Side-chain replacements in a nanobody against a halobacterial cupin

The target is a cupin domain-containing protein from Halobacteria.

Target sequence: MDIRSNDEVEIIEAVPDVHLSQLASGEKMSVQGYTIDAGASVPEHSHPHEQAGYAWRGEAVFIIDGEEHVVSAGDSYVIPGGDPHRVENRGDEPFEGVDIFSPPRTDPDWKD

Starting nanobody, numbered sequentially along the chain: QGQLVESGGGLVQPGGSLRLSCADAGDLIGLYATAWYRQAPGKERELVARILPSGYTKYADFVKGRFTISRDNAKSTLYLQMNSLKPEDTAMYYCARAQELFSTPNYWGQGTRVTVSA

Modelled complex:
């Protein structure tokens, strides 16, 4: 069993006003914490990993195939592997949650 | 994709300084993670320093405050200021850039040689 506490992990600003943390991981998936500050955006990107997530704070707009999808605290989502996506926090509170990747993402550019 | 071209290497005495430059013809330096790596003869390439789109930097432990990574987004150029050079710093130095957000740098320049000798 792999447990990672928020107090034990380094939090890294990977793009402006977006903070990521590497959390627990296993053979088939990894968990990444995120905070997207109010007014911040994650630019469009893609990866082969399927990405599930759960948000516990705030609200953000996910843009996939030119369509906007509002994700609020309490929502879960799945983004198929290979699908380009971007995220915009158009609100006044941080958007916070976790992403779960399969296969695991254990060596991203922002990880120390 | 544009080419990454390193310059600024050369022969320098211990304690000396060099400034390496890496020009990105693709104009992508500020958009993706970029880094300097080095490879001494008979050794694997190793990270020297990395800078993320946010400006967050990481340095290898052996740098110990002697090197500084920086960039000029307007010129699409990555820099490595190398001070207090030691013979152990002798290596080929490579510029690298990621080709996607949140990805490890995997697009390489041809390298510039740094030789530190008495």
């Amino acid at each position: 069993m792999d447990i990672r506490s928020n107090d034990e992990v380094e939090i890294i600003e990977a793009v402006p006003d977006v903070h990521l943390s590497q959390l627990a991981s296993g053979e088939k998936m990894s968990v990444q914490g995120y905070t997207i500050d109010a007014g911040a955006s994650v630019p469009e990107h893609s990866h082969p990993h399927e990405q599930a997530g759960y948000a516990w704070r705030g609200e953000a707009v996910f843009i996939i195939d030119g369509e906007e999808h509002v994700v609020s605290a309490g929502d879960s989502y799945v983004i198929p592997g290979g699908d380009p996506h971007r995220v915009e926090n158009r609100g006044d509170e941080p958007f916070e949650g976790v992403d779960i990747f399969s296969p695991p993402r254990t060596d991203p550019d922002w990880k120390d | 994709q544009g080419q990454l071209v390193e310059s600024g290497g050369g022969l320098v005495q211990p304690g000396g300084s060099l400034r390496l430059s890496c020009a990105d013809a693709g104009d992508l330096i500020g958009l993706y993670a970029t880094a300097w790596y080095r490879q001494a003869p008979g050794k694997e390439r190793e990270l020297v320093a990395r800078i993320l789109p946010s400006g967050y930097t990481k340095y290898a432990d052996f740098v110990k405050g002697r090197f500084t990574i920086s960039r000029d987004n307007a010129k699409s150029t990555l820099y490595l200021q190398m001070n207090s050079l030691k013979p152990e710093d002798t290596a080929m130095y490579y510029c690298a850039r990621a080709q996607e957000l949140f990805s490890t740098p995997n697009y390489w320049g041809q390298g510039t040689r740094v030789t530190v000798s008495a």

All structures and binding outcomes here are computed predictions, not measurements.

Briefly, what do asparagines in place of the binder's Phe102 and Thr104 do to binding?

Prediction: They impair it greatly, so the starting design remains the reference, the best so far. In CDR3, Phe102 nestles among target Ala14, Val15, Leu20, Val42, His45 and Trp110, while Thr104 hydrogen-bonds to the backbone of target Asp107. The mutant has no reliable bound model. Losing the ring from this largely nonpolar pocket is a plausible cause, but the replacements are not separated.

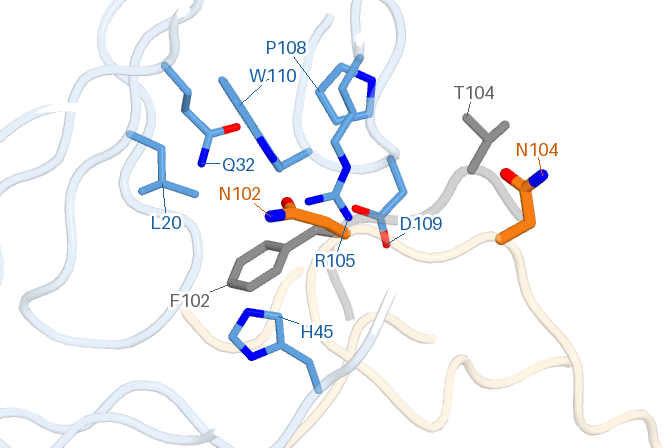
Asparagines in place of Phe102 and Thr104 near target Leu20, His45 and Trp110, with old side chains gray, new ones orange and target residues blue. Here and below, any dashes link polar atoms that lie close in one sampled model; a bond that most other predictions lack is treated as absent in the text.

Does glutamate in place of Ser54 render the binder less effective?

Prediction: Yes, far less effective. Ser54 in CDR2 lies against target Glu13, Val15 and Pro16 and hydrogen-bonds to the backbone of Glu13 and Ala14. No convincing complex emerges with glutamate, which may be too long here and repelled by Glu13.

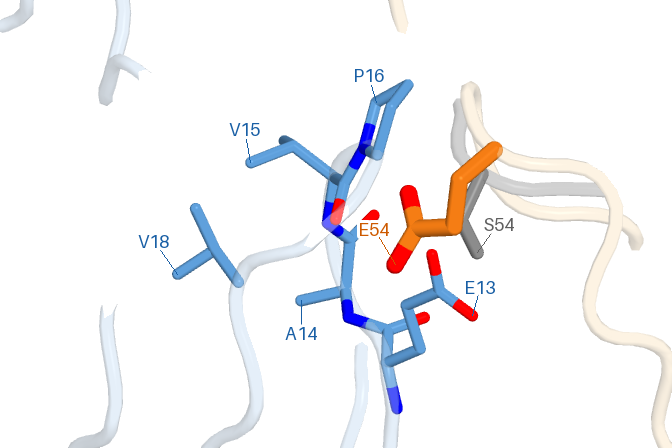
Glutamate in place of Ser54, overlaid on the reference pose beside target Glu13 to Pro16.

Would proline in place of Thr104 likely compromise the binder's hold?

Prediction: Yes, likely severely. Proline lacks the hydroxyl that bonds to the backbone of target Asp107, which may matter in this version of CDR3. The mutant's placement is too uncertain to confirm that.

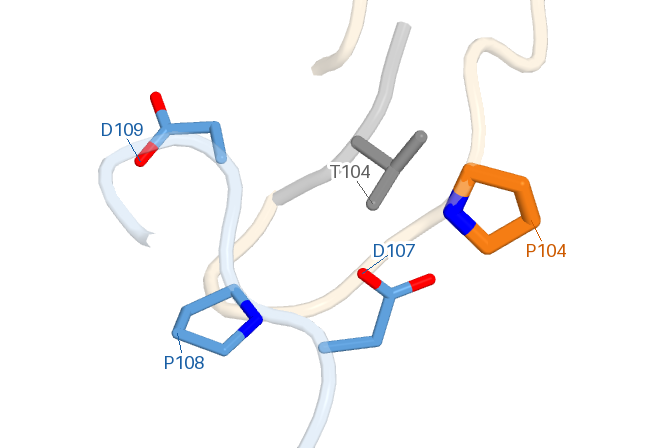
Proline in place of Thr104, overlaid on the reference pose near target Asp107 to Asp109.

Briefly, how does asparagine in place of the binder's Leu101 affect binding?

Prediction: It impairs it sharply. This CDR3 leucine rests on target Pro43 and His45, and the mutant finds no dependable fit. A polar amide probably covers those rings less well.

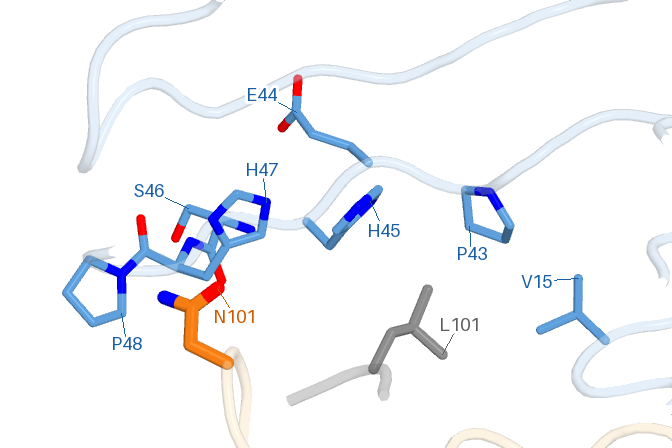
Asparagine in place of Leu101, overlaid on the reference pose near target Pro43 and His45.

Does phenylalanine in place of Pro105 make the binder less effective?

Prediction: No, more effective, and this mutant becomes the reference. Pro105 in CDR3 makes no consistent contact, whereas phenylalanine lies against target Asp109, perhaps helping by covering more surface. The backbone hydrogen bond to Asp109 passes from binder Phe102 to Ser103, which also bonds to its side chain. Binder Leu52 loses touch with Asp109, and Tyr56 loses its bond to target Glu10.

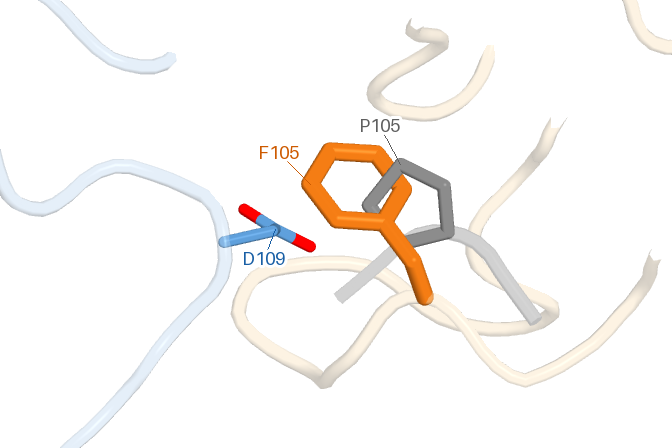
Phenylalanine in place of Pro105, beside target Asp109.

Would aspartate in place of Leu52 likely loosen the binder's hold?

Prediction: Yes, probably by a great deal. Leu52 in CDR2 touches target Ala14 and Trp110, and the mutant cannot be placed reliably. Burying a carboxylate against these nonpolar groups, near acidic target Asp109, is presumably costly.

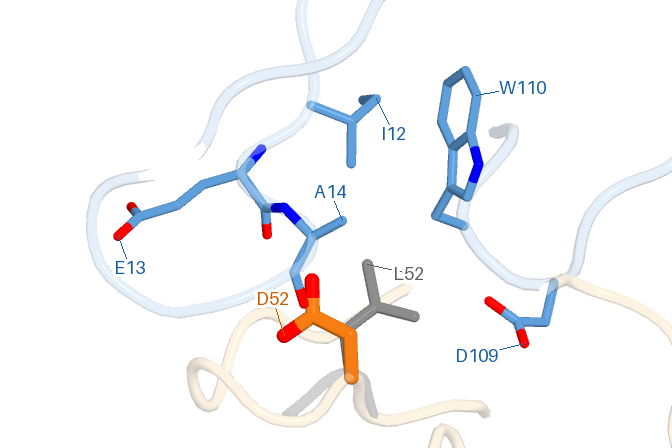
Aspartate in place of Leu52, overlaid on the reference pose near target Ala14, Asp109 and Trp110.

Briefly, what do aspartate in place of the binder's Glu100 and arginine in place of its Phe105 mean for binding?

Prediction: They impair it heavily. In the reference, these CDR3 residues meet target His45 and Asp109 respectively, but the mutant yields no trustworthy complex. Shorter reach at 100 or the lost ring at 105 could be responsible. Offering Asp109 a positive charge does not suffice in this pairing.

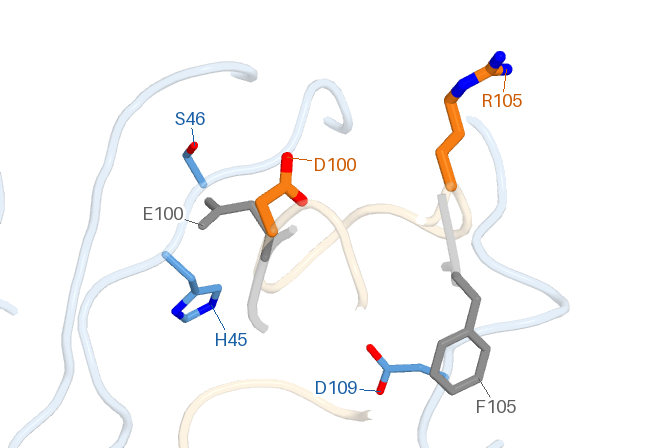
Aspartate in place of Glu100 and arginine in place of Phe105, overlaid on the reference pose near target His45 and Asp109.

Do glycine in place of Ala33 and proline in place of Thr104 render the binder less effective?

Prediction: No, more effective, and both enter the reference. In CDR1, Ala33's contact with target Asp109 becomes a hydrogen bond from the glycine backbone. Thr104 by now only grazes target Asp107 and Asp109, while proline sits against Asp107. Binder Leu52 and Ala98 gain contact with Asp109, though Ser103 loses its bond to that side chain. Proline alone was harmful in the starting design, so its effect seems to depend on Gly33, Phe105 or both.

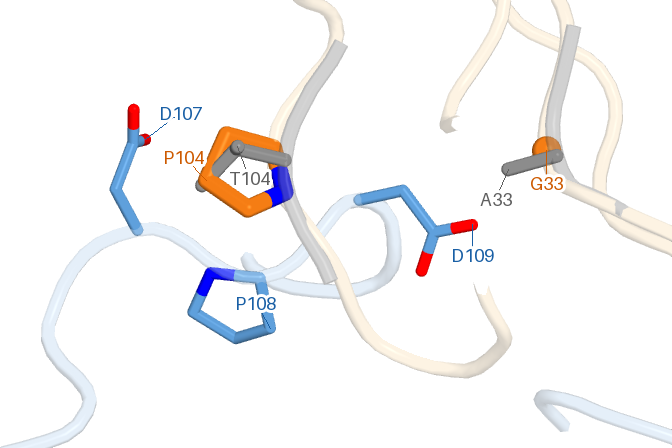
Glycine in place of Ala33 and proline in place of Thr104, with target Asp107 to Asp109.

Would glycine in place of Ser103 likely compromise the binder's hold?

Prediction: Unlikely; the hold probably stays about the same, and the reference keeps serine. Either residue bonds backbone to backbone with target Asp109, suggesting that the hydroxyl is dispensable. Binder Arg50 gains contact with target Trp110, while Glu100 parts from target His45.

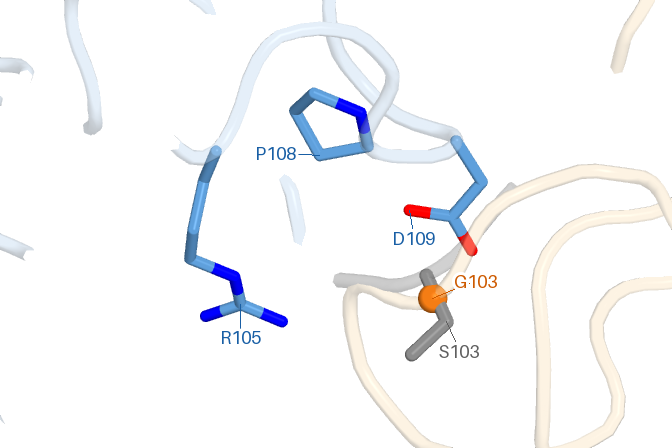
Glycine in place of Ser103, with target Arg105, Pro108 and Asp109.

Briefly, what does threonine in place of the binder's Tyr56 do to binding?

Prediction: It improves it, giving a new reference. The CDR2 tyrosine leans on target Ile12, whereas threonine hydrogen-bonds to the backbone of target Glu13. Binder Ser54 adds a bond to the backbone of target Ala14, although Arg50 loses one to target Lys111. A short side chain with a hydroxyl appears well matched to this strand's backbone.

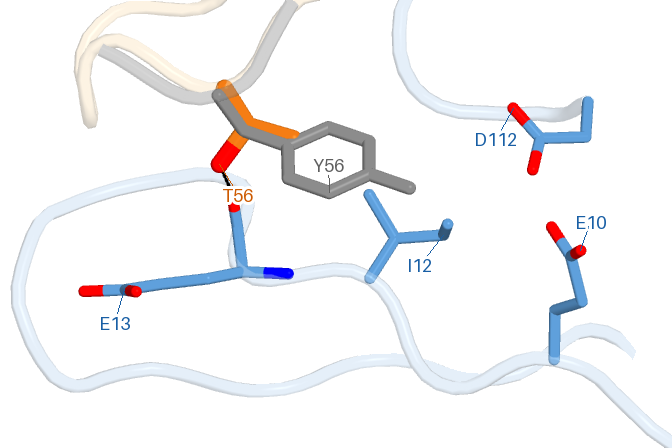
Threonine in place of Tyr56, with target Glu10, Ile12 and Glu13.

Do asparagine in place of Gly33 and aspartate in place of Leu52 leave the binder less effective?

Prediction: Yes, much less effective. Gly33 bonds to target Asp109, and Leu52 touches target Ala14, Asp109 and Trp110. The mutant has no credible bound arrangement. Asparagine may crowd Asp109, but aspartate at 52 was already damaging alone and could explain the loss.

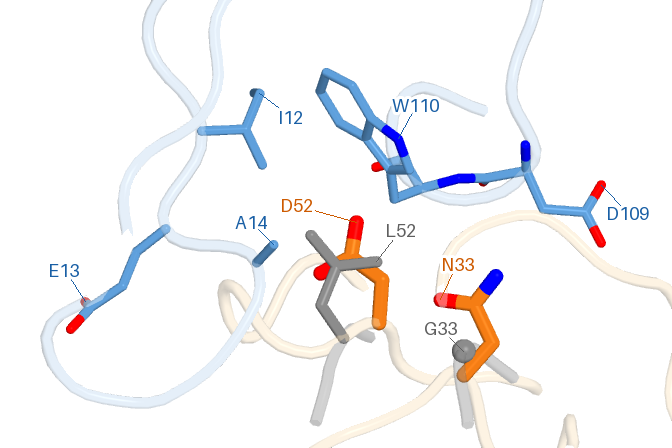
Asparagine in place of Gly33 and aspartate in place of Leu52, with target Ala14, Asp109 and Trp110.

Would threonine in place of Pro53 and serine in place of Phe105 likely weaken the binder's hold?

Prediction: Yes, likely drastically. Pro53 in CDR2 meets target Val15, and Phe105 covers target Asp109. Small polar residues may preserve neither contact, but the mutant's position is unresolved and neither replacement can be singled out.

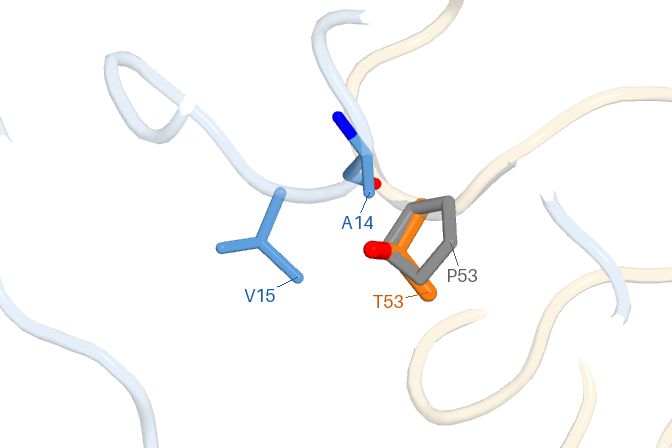
Threonine in place of Pro53, overlaid on the reference pose near target Ala14 and Val15.

Briefly, how does binding fare with arginine in place of the binder's Ser103?

Prediction: It is badly impaired. Ser103 pairs its backbone with that of target Asp109, and arginine gives no well-defined complex. Since glycine is tolerated, the trouble may be bulk, or repulsion from nearby target Arg105.

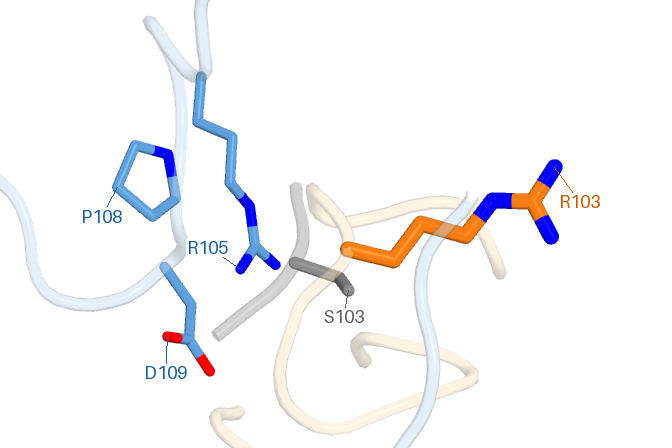
Arginine in place of Ser103, overlaid on the reference pose near target Arg105 and Asp109.

Does aspartate in place of Phe102 render the binder less effective?

Prediction: Yes, far less effective. Phe102 fills the pocket that includes target Leu20, Val42 and Trp110, and its backbone now bonds to target Arg105. This replacement alone leaves no reliable fit, presumably because a small charged group neither fills the pocket nor suits its lining.

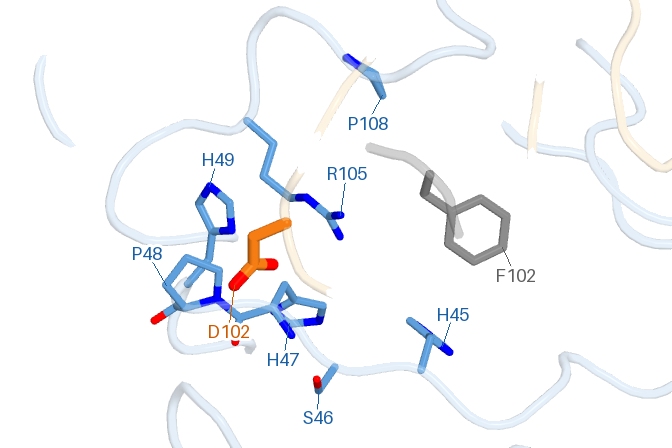
Aspartate in place of Phe102, overlaid on the reference pose near target His45, His47 and Arg105.

Would histidine in place of Thr56 and phenylalanine in place of Ser103 likely compromise the binder's hold?

Prediction: Yes, likely severely. Histidine touches target Ile12 but lacks threonine's bond to target Glu13. Phenylalanine keeps the backbone bond to target Asp109 and reaches target His47. Binder Ser54 loses its side-chain bond to target Ala14, and Phe102 its bond to target Arg105. The added packing apparently cannot repay the lost bonds, though each replacement's share is unknown.

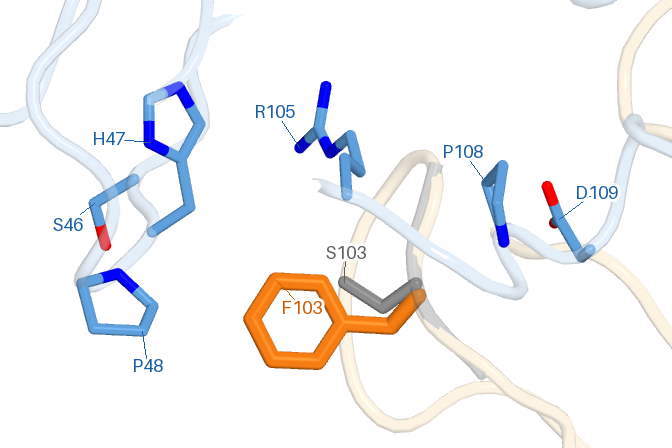
Phenylalanine in place of Ser103, with target His47, Arg105 and Asp109.

Briefly, what do glutamate in place of the binder's Phe102 and arginine in place of its Ser103 do to binding?

Prediction: They impair it greatly. No dependable model shows what becomes of Phe102's pocket contacts or Ser103's bond to target Asp109. Either replacement might suffice, since an acid at 102 and arginine at 103 were each harmful alone.

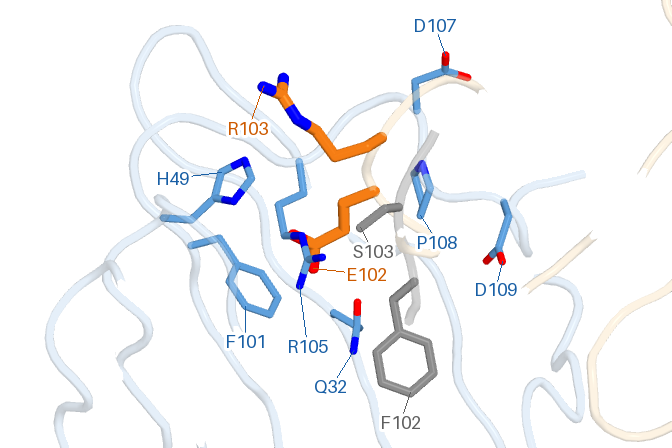
Glutamate in place of Phe102 and arginine in place of Ser103, overlaid on the reference pose near target Arg105, Asp107 and Asp109.

Does isoleucine in place of Leu101 make the binder less effective?

Prediction: No; it is about equally effective, and the reference keeps leucine. Isoleucine preserves the contacts with target Pro43 and His45 and adds Val15. Binder Arg50, however, loses its bond to the backbone of target Trp110 and its salt bridge with target Asp112, so gain and loss may cancel.

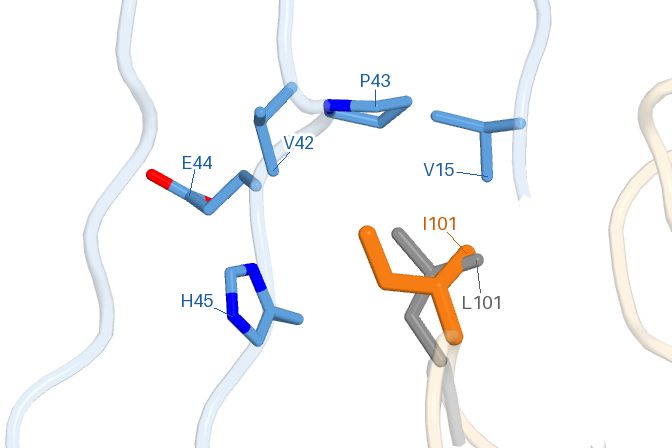
Isoleucine in place of Leu101, with target Val15, Pro43 and His45.

The best design overall is: QGQLVESGGGLVQPGGSLRLSCADAGDLIGLYGTAWYRQAPGKERELVARILPSGTTKYADFVKGRFTISRDNAKSTLYLQMNSLKPEDTAMYYCARAQELFSPFNYWGQGTRVTVSA

It carries glycine in place of Ala33, threonine in place of Tyr56, proline in place of Thr104 and phenylalanine in place of Pro105. It is predicted to bind far better than the start, with moderate confidence in the modelled interface.

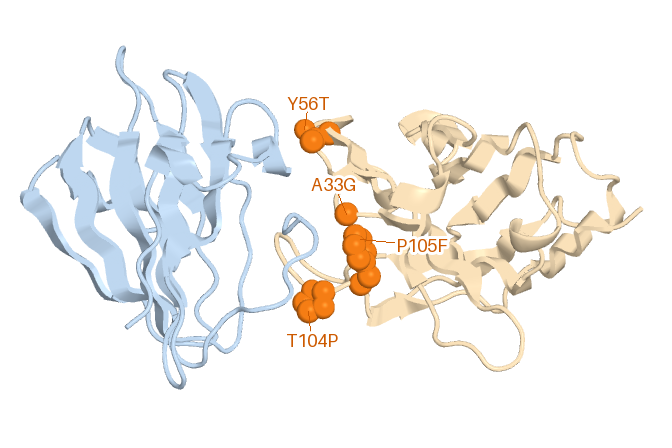
The whole final complex, with the target pale blue, the binder pale orange and side chains that differ from the start as orange spheres.

Against this target, the predictions favor a nonpolar core on the binder: Phe102 in the pocket around target Leu20, Val42 and Trp110, leucine or isoleucine at 101 against target Pro43 and His45, and Leu52 against target Ala14 and Trp110. Along the target strand at Glu13 and Ala14, they favor the short hydroxyl side chains of Ser54 and Thr56.

Target Asp109 is best served in these models by backbone hydrogen bonds and close packing, with serine or glycine at binder position 103, phenylalanine at 105, and Gly33 introduced together with Pro104. Binder Arg50 supplies a salt bridge to target Asp112, though its importance is untested. The predictions argue against acids at binder positions 52, 54 and 102, asparagine at 101, arginine and possibly other bulky residues at 103, and proline at 104 without the accompanying replacements.